# A minibinder against phosphoglycolate phosphatase

A phenylalanine on a surface helix, with arginines nearby, gives this site on a Pseudomonadota phosphoglycolate phosphatase its mix of oily and charged chemistry. The binder is an 86-residue miniprotein that meets it mainly through its first helix. Every structure here, and every gain or loss in binding, is computed rather than measured.

Target: MGMGLQAVLFDLDGTLIHSLPDLVAAVNRLLASEGRKALDDRTVMSFVGDGAGTLVTRVFTATGGMPGPDVEPYLKRFLADYEPRSTENTVPWPGVPETLAELKAAGLRLAVCTNKPSRATAEILAALDLGRWFDLVVGADDAPSIKPDPAHVTCILDRLGVPAGAAVMVGDSTNDIVSAKRAGVRSVALSFGYCHGPVADLGADWVVDDFRELSRLLLG

Starting binder: MSDERLEYAAFNIILDYAAEGIEFTDENIDKMVDEILDAFPEGLSVEGVKKIFENAEDMISLVASEEDRKRILKRLLEKKEEREKQ

Predicted structure:
Amino acid sequence: MGMGLQAVLFDLDGTLIHSLPDLVAAVNRLLASEGRKALDDRTVMSFVGDGAGTLVTRVFTATGGMPGPDVEPYLKRFLADYEPRSTENTVPWPGVPETLAELKAAGLRLAVCTNKPSRATAEILAALDLGRWFDLVVGADDAPSIKPDPAHVTCILDRLGVPAGAAVMVGDSTNDIVSAKRAGVRSVALSFGYCHGPVADLGADWVVDDFRELSRLLLG
Amino acid sequence: MSDERLEYAAFNIILDYAAEGIEFTDENIDKMVDEILDAFPEGLSVEGVKKIFENAEDMISLVASEEDRKRILKRLLEKKEEREKQ
Repeated sequence: MGMGLQAVLFDLDGTLIHSLPDLVAAVNRLLASEGRKALDDRTVMSFVGDGAGTLVTRVFTATGGMPGPDVEPYLKRFLADYEPRSTENTVPWPGVPETLAELKAAGLRLAVCTNKPSRATAEILAALDLGRWFDLVVGADDAPSIKPDPAHVTCILDRLGVPAGAAVMVGDSTNDIVSAKRAGVRSVALSFGYCHGPVADLGADWVVDDFRELSRLLLG
Repeated sequence: MSDERLEYAAFNIILDYAAEGIEFTDENIDKMVDEILDAFPEGLSVEGVKKIFENAEDMISLVASEEDRKRILKRLLEKKEEREKQ
């Protein structure tokens, strides 16, 4: 990799952070408030990554259908409940802060590219002291269109002033790999994220089993 | 390799139809099945497709009745066979 690289874009949930426990808890609190049965971790995991509105719609659909005609009041309740509790059990994956520091020290521009809402993203990055490493953070509401649309990736590249050939997308799901491919950006898939089944099937340019390996891969 | 990704893909496609309020008519099942097969590798056998669906059935039951699951599976296998003739 190393030669010519100028920027690295990262997904958040399942890539930088292990956020599933707090997401599952918040989903199940919302479901309980509507008299619904809890969903298990693996089912909730399959609903994550396509935006918070889609997550809320999916959890209600899986437990008997939407309680009302419009998702927005339930999404608003979900976010108001989730955001202040979003770091109770959420931690960076092992080696994340140290690796981000190494990449930054090597002169790379770093960005977050997430389908998570921008406010929740900012709160988590601040609480985990990860925000210091990123030149740009683009959540769902700041993107022209969210992943897998390449516009999420290309808007970051434009704002950083970095060509697609000099950037890499690091993620753990189909949305990350597909958005990168469509933008002409090479990709790394992380095997320890929230991808169901073999990560090799995502079609990324590289697969990494430990976040710490990114320094060797990207700088070597 | 595990077929788990394909099991969740089939489930999520069916779930998203239900989430949009799309009834499981024959026409809509036909479109849904095309989406599922498009998400699967072309090299899967009819038996492989059947096993993936059957392994996903507990999840699919959250959003589809036993009758609808039978209708979806039947059409899925018919479409897979049709694609193999090409």

The phenylalanine is the target's F47, and the arginines are its R42 and R58. Each round substitutes binder residues in the reference, the best design so far, which is initially the starting binder.

## Round 1: A19->Q

The model's output for A19->Q is greatly impaired binding. In the reference, this first-helix alanine rests against target T61, but the variant has no reliable pose. Glutamine may be too long for so close an approach.

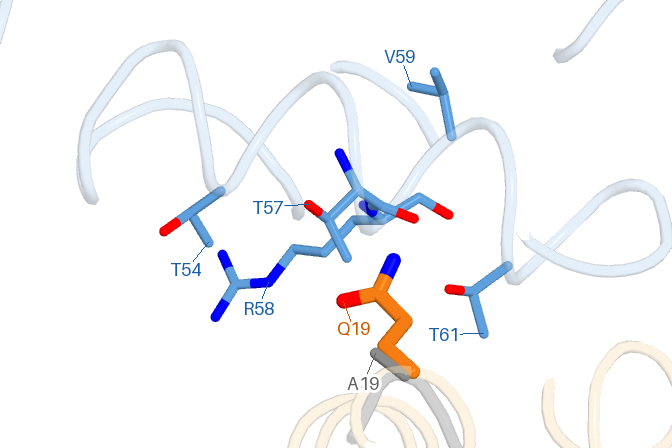
A19->Q is overlaid on the reference pose near target T57, R58 and T61, with the old side chain gray, the new one orange and target residues blue. Dashes in these pictures mark polar contacts in a single prediction; the text goes by what most predictions agree on, which may be fewer bonds.

## Round 2: D16->Y

Think of D16->Y as a major downgrade to predicted binding. The aspartate, on the first helix, forms a salt bridge with target R58. Tyrosine replaces that charge with a bulky neutral ring, which may explain why the model cannot place the variant confidently.

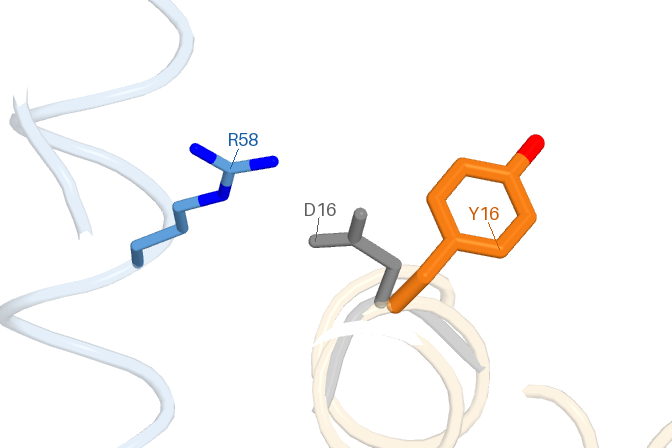
D16->Y is overlaid on the reference pose beside target R58.

## Round 3: Y8->I

According to the prediction, Y8->I makes the binder far worse at holding the target. The first-helix tyrosine lies against target R42, S46 and H196. With isoleucine the pose is uncertain, suggesting that a short, branched hydrocarbon cannot replace the broad ring.

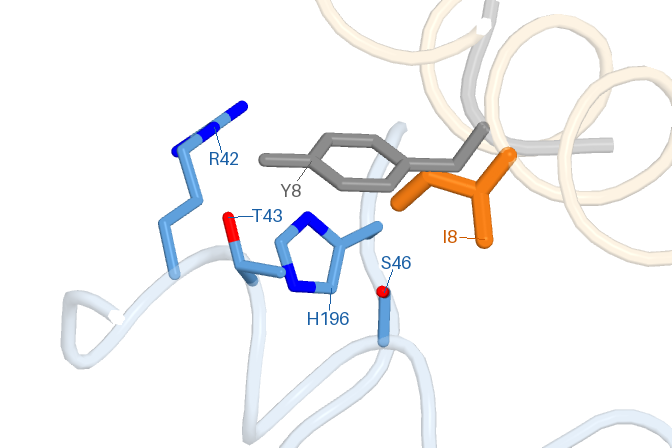
Y8->I is shown with target R42, S46 and H196.

## Round 4: E4->L and Y8->N

With E4->L and Y8->N, computed binding deteriorates sharply from the reference. Leucine gives up the charge that pairs binder E4 with target R42, while asparagine removes the ring lying on that same arginine. No dependable pose emerges, and either substitution could be responsible.

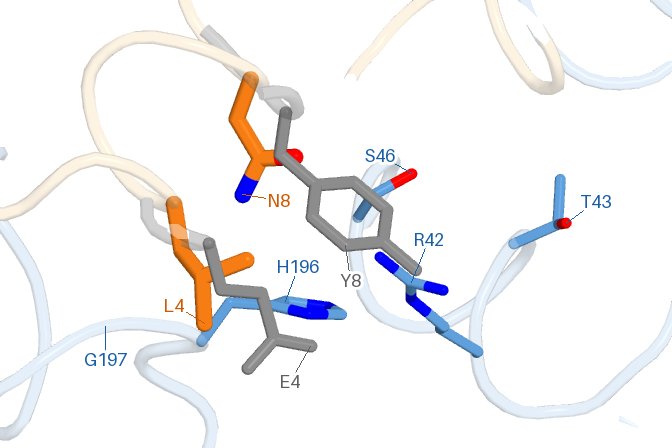
E4->L and Y8->N are shown with target R42, S46 and H196.

## Round 5: R5->W and Y8->N

Binding after R5->W and Y8->N is predicted to be reduced. Binder R5 ordinarily touches target H196 and D201. Tryptophan is stiffer and uncharged, and the ring at position 8 disappears at the same time. The pose is unresolved, as is each substitution's share of the loss.

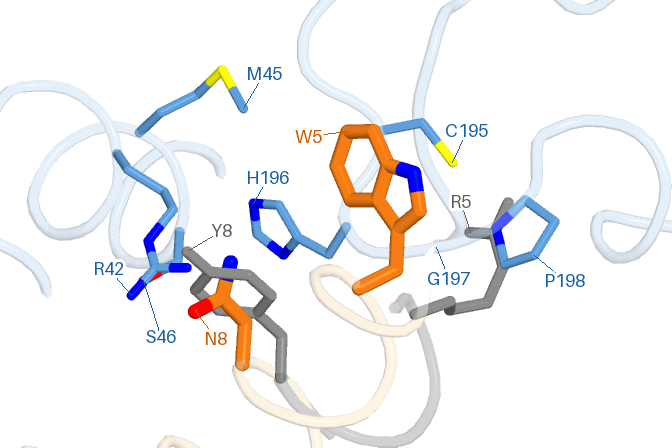
R5->W and Y8->N are shown with target R42, S46, H196 and P198.

## Round 6: R5->Q and L15->Q

For R5->Q with L15->Q, the model reports severely impaired binding. Binder L15 nestles among target F47, R58 and A62, where a polar amide is plausibly a poor substitute. Position 5 also loses its charge, however, and without a credible pose the effects cannot be separated.

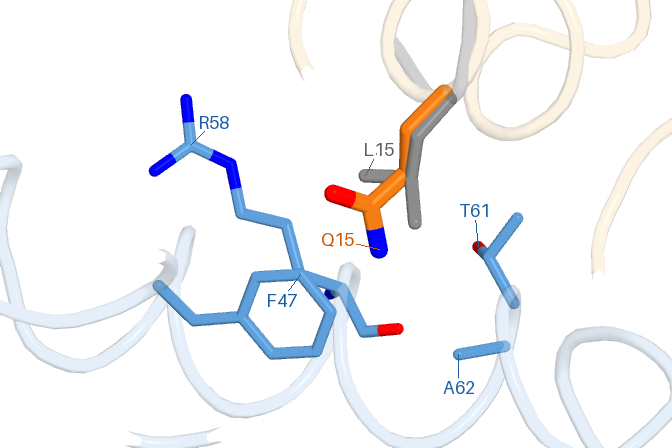
L15->Q is overlaid on the reference pose among target F47, R58, T61 and A62.

## Round 7: M1->P and L15->I

Think of M1->P with L15->I as an upgrade to predicted binding. At the binder's tip, proline settles against target P198, which methionine only grazed. Isoleucine keeps leucine's contacts with target F47, R58 and A62 and adds T61.

The pose also shifts. Binder R5 gains contact with target C195 and hydrogen bonds to the backbone of S191 and G197, while binder E4 loses target R42 and H196. Closer packing may account for the gain, though neither substitution can claim it alone. Both are carried into the new reference.

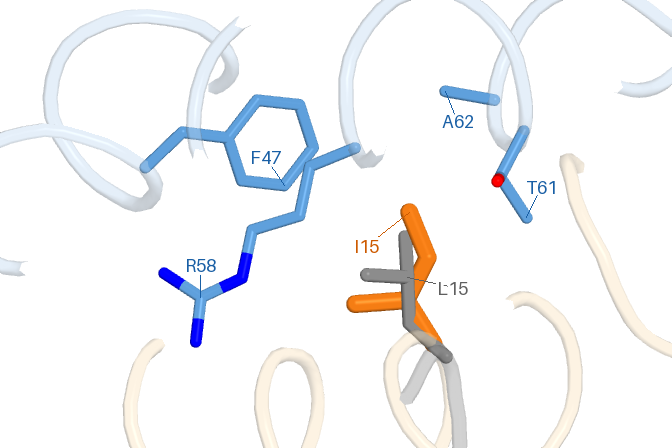
L15->I is shown among target F47, R58, T61 and A62.

## Round 8: F11->A and I15->D

The prediction is that F11->A with I15->D makes the binder much worse at holding the target. Both original side chains lie against target F47, with binder F11 also touching T43. Shrinking one and charging the other probably dismantles this hydrophobic contact, and no convincing pose remains.

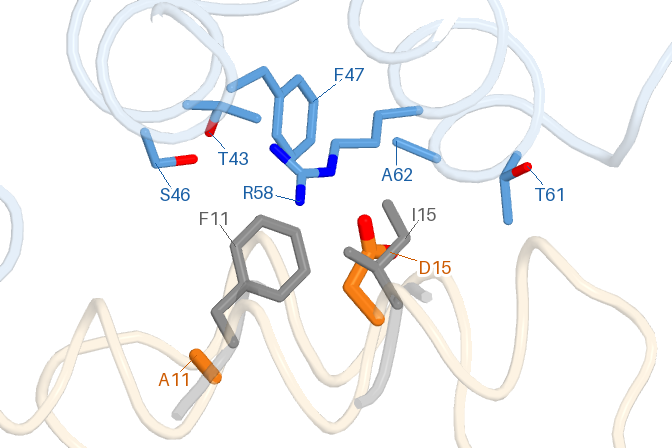
F11->A and I15->D are overlaid on the reference pose near target T43, F47 and R58.

## Round 9: M59->D

With M59->D, modelled binding falls far below the reference. This third-helix methionine leans on target R42. Aspartate might seem a natural partner for arginine, yet it only brushes R42 and T43, apparently lacking the reach. Binder E7 loses its salt bridge to target R42, and binder R5 loses target C195 and G197.

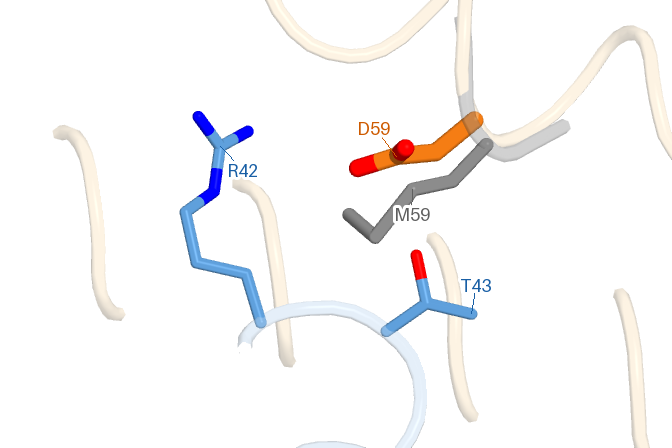
M59->D is shown beside target R42 and T43.

## Round 10: Y8->F

Binding after Y8->F is expected to be greatly improved. The ring stays against target R42, M45 and S46 but no longer touches H196. Binder E4 regains its salt bridge with target R42. Binder R5 picks up target L202 while giving up its hydrogen bonds to S191 and G197, and binder L6 leaves target P198.

Given the loss with isoleucine, the ring seems to be the useful part of tyrosine, and removing the hydroxyl may let the helix seat better. This variant becomes the reference.

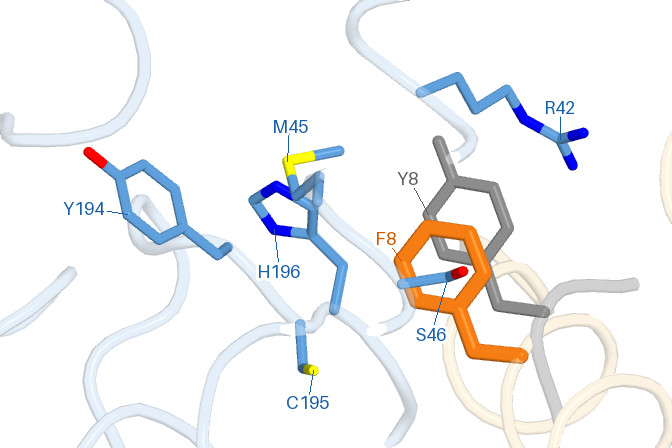
Y8->F is shown with target R42, M45, S46 and H196.

## Round 11: E7->W and N12->E

The model's verdict on E7->W with N12->E is heavily impaired binding. On the first helix, E7 pairs with target R42, while N12 hydrogen-bonds to the backbone of target S46 and touches R58. Both polar anchors are altered together, and the uncertain pose does not show which matters more.

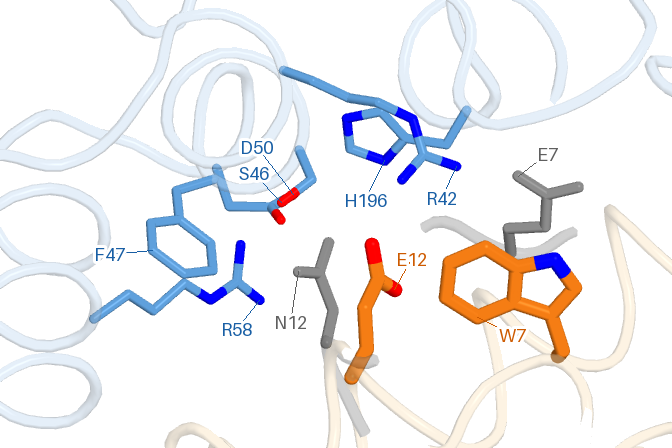
E7->W and N12->E are shown with target R42, S46, D50 and R58.

## Round 12: F8->N and A19->N

Consider F8->N with A19->N a steep downgrade to computed binding. The binder loses its ring against target R42, M45 and S46 and gains a larger, polar group beside target T61. The model finds no trustworthy pose. Earlier rounds show both positions to be sensitive, so either could be the cause.

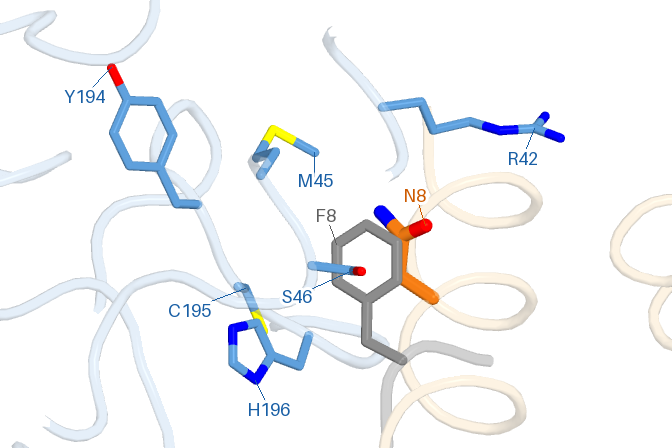
F8->N is shown with target R42, M45, S46 and H196.

## Round 13: D16->Y

According to the model, D16->Y leaves the current reference far worse at holding the target. As in round 2, the salt bridge to target R58 is forfeited and the pose becomes unreliable. Improvements elsewhere evidently do not compensate.

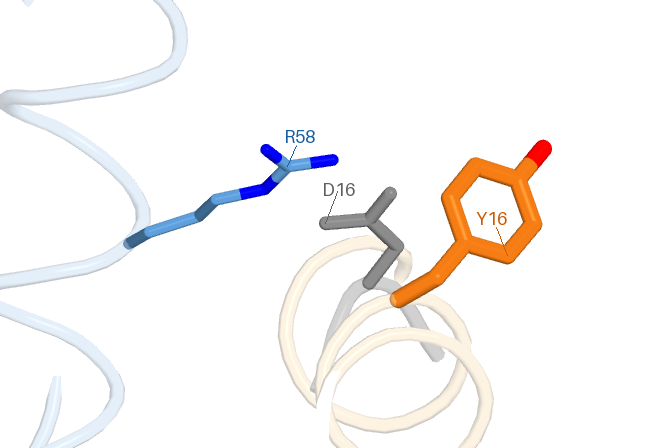
D16->Y is shown beside target R58.

## Round 14: N12->E

With N12->E alone, predicted binding deteriorates greatly. Asparagine can donate a hydrogen bond to the backbone of target S46. Glutamate cannot, and it brings a negative charge close to target D50, where repulsion is likely.

Binder E4, E7 and F8 all lose target R42. New hydrogen bonds from binder S2 to target D201 and from binder R5 to target T174 do not make up the difference.

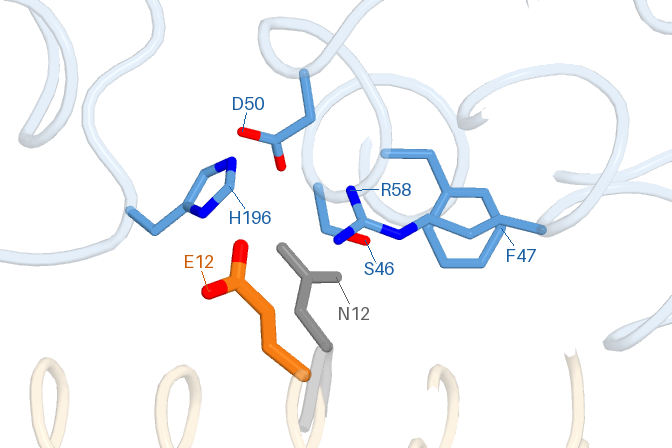
N12->E is shown with target S46, D50 and R58.

## Round 15: A18->M

Binding after A18->M is reduced, by the model's estimate. This first-helix alanine scarcely reaches target T61, whereas methionine lies against it. The added contact does not explain the decline, but it shows that touching more of the target need not help.

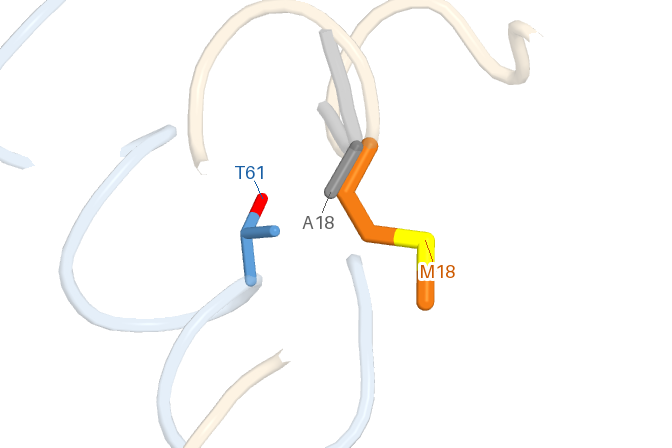
A18->M is shown beside target T61.

## Round 16: L62->R

The computed result for L62->R is strongly impaired binding. The third-helix leucine sits against target A62, while arginine merely skims target L39, T61 and A62. A long, charged side chain probably suits this largely nonpolar spot poorly. Elsewhere, binder R5, E7 and F8 lose target L202, R42 and M45, respectively.

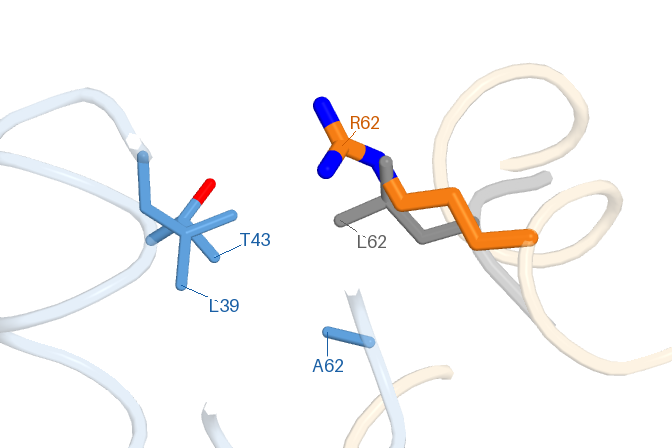
L62->R is shown with target L39, T43 and A62.

## Round 17: E7->L

Think of E7->L as a downgrade to expected binding. Glutamate's salt bridge with target R42 gives way to a glancing touch from leucine. The charge pair appears useful, although losing it costs less here than replacing binder D16 with tyrosine.

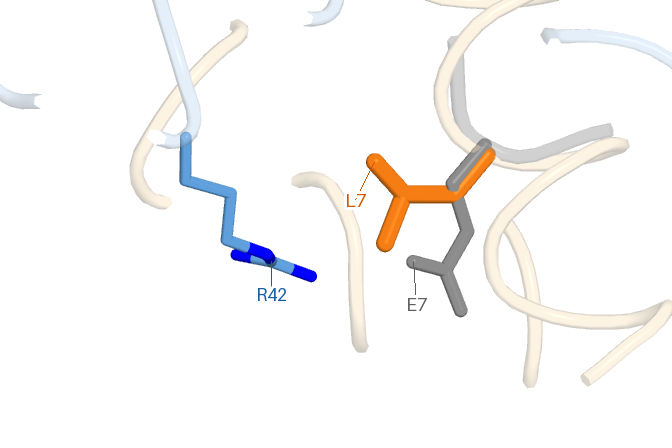
E7->L is shown beside target R42.

## Round 18: I15->Y

The model predicts that I15->Y makes the binder much worse at holding the target. Isoleucine fits among target F47, R58, T61 and A62, but the tyrosine variant cannot be positioned with confidence. A hollow that accepts leucine or isoleucine may be too small for the ring.

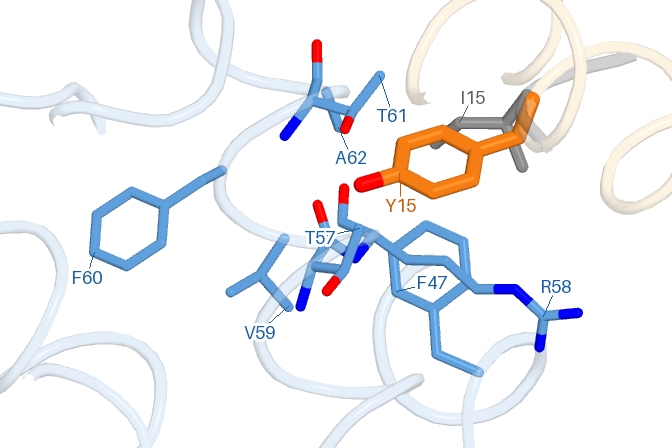
I15->Y is overlaid on the reference pose among target F47, R58, T61 and A62.

## The resulting design

The best design is that of round 10, carrying M1->P, L15->I and Y8->F. Its interface is modelled with confidence, and its predicted binding is far better than the starting binder's.

Final binder: PSDERLEFAAFNIIIDYAAEGIEFTDENIDKMVDEILDAFPEGLSVEGVKKIFENAEDMISLVASEEDRKRILKRLLEKKEEREKQ

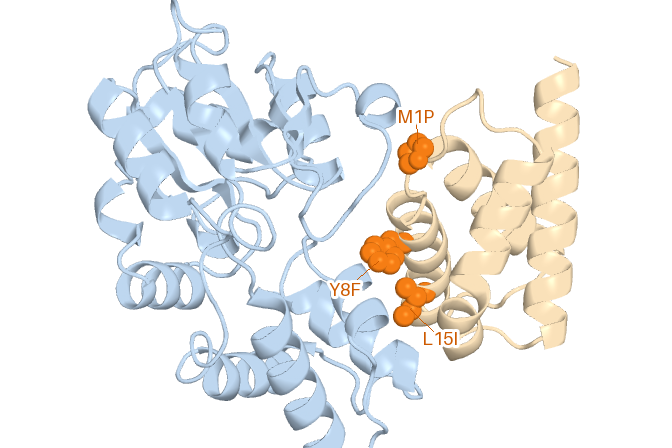
The final complex is shown with the target pale blue, the binder pale orange and the side chains that differ from the start as orange spheres.

## What the target wants

The predictions favor a first helix with a hydrophobic face bordered by well-placed polar groups. Binder position 8 does best with phenylalanine against target R42, M45 and S46, ahead of tyrosine and isoleucine. Position 15 suits a compact aliphatic side chain beside target F47, with isoleucine in the best design.

Among the polar contacts, the predictions favor aspartate at binder position 16 for target R58, glutamate at 7 for target R42, and asparagine at 12 for the backbone of target S46. Binder E4, R5 and F11 also contact target R42, the loop around H196, and F47, respectively, but none is ever substituted alone, so their individual worth is uncertain.

Near target T61, the model prefers small alanines at binder positions 18 and 19, and on the third helix it prefers nonpolar M59 and L62. The changes it disfavors are extra bulk at 15, 18 or 19, loss of the ring at 8, loss of the acid at 7 or 16, a charge at 59 or 62, and glutamate at 12, close to target D50.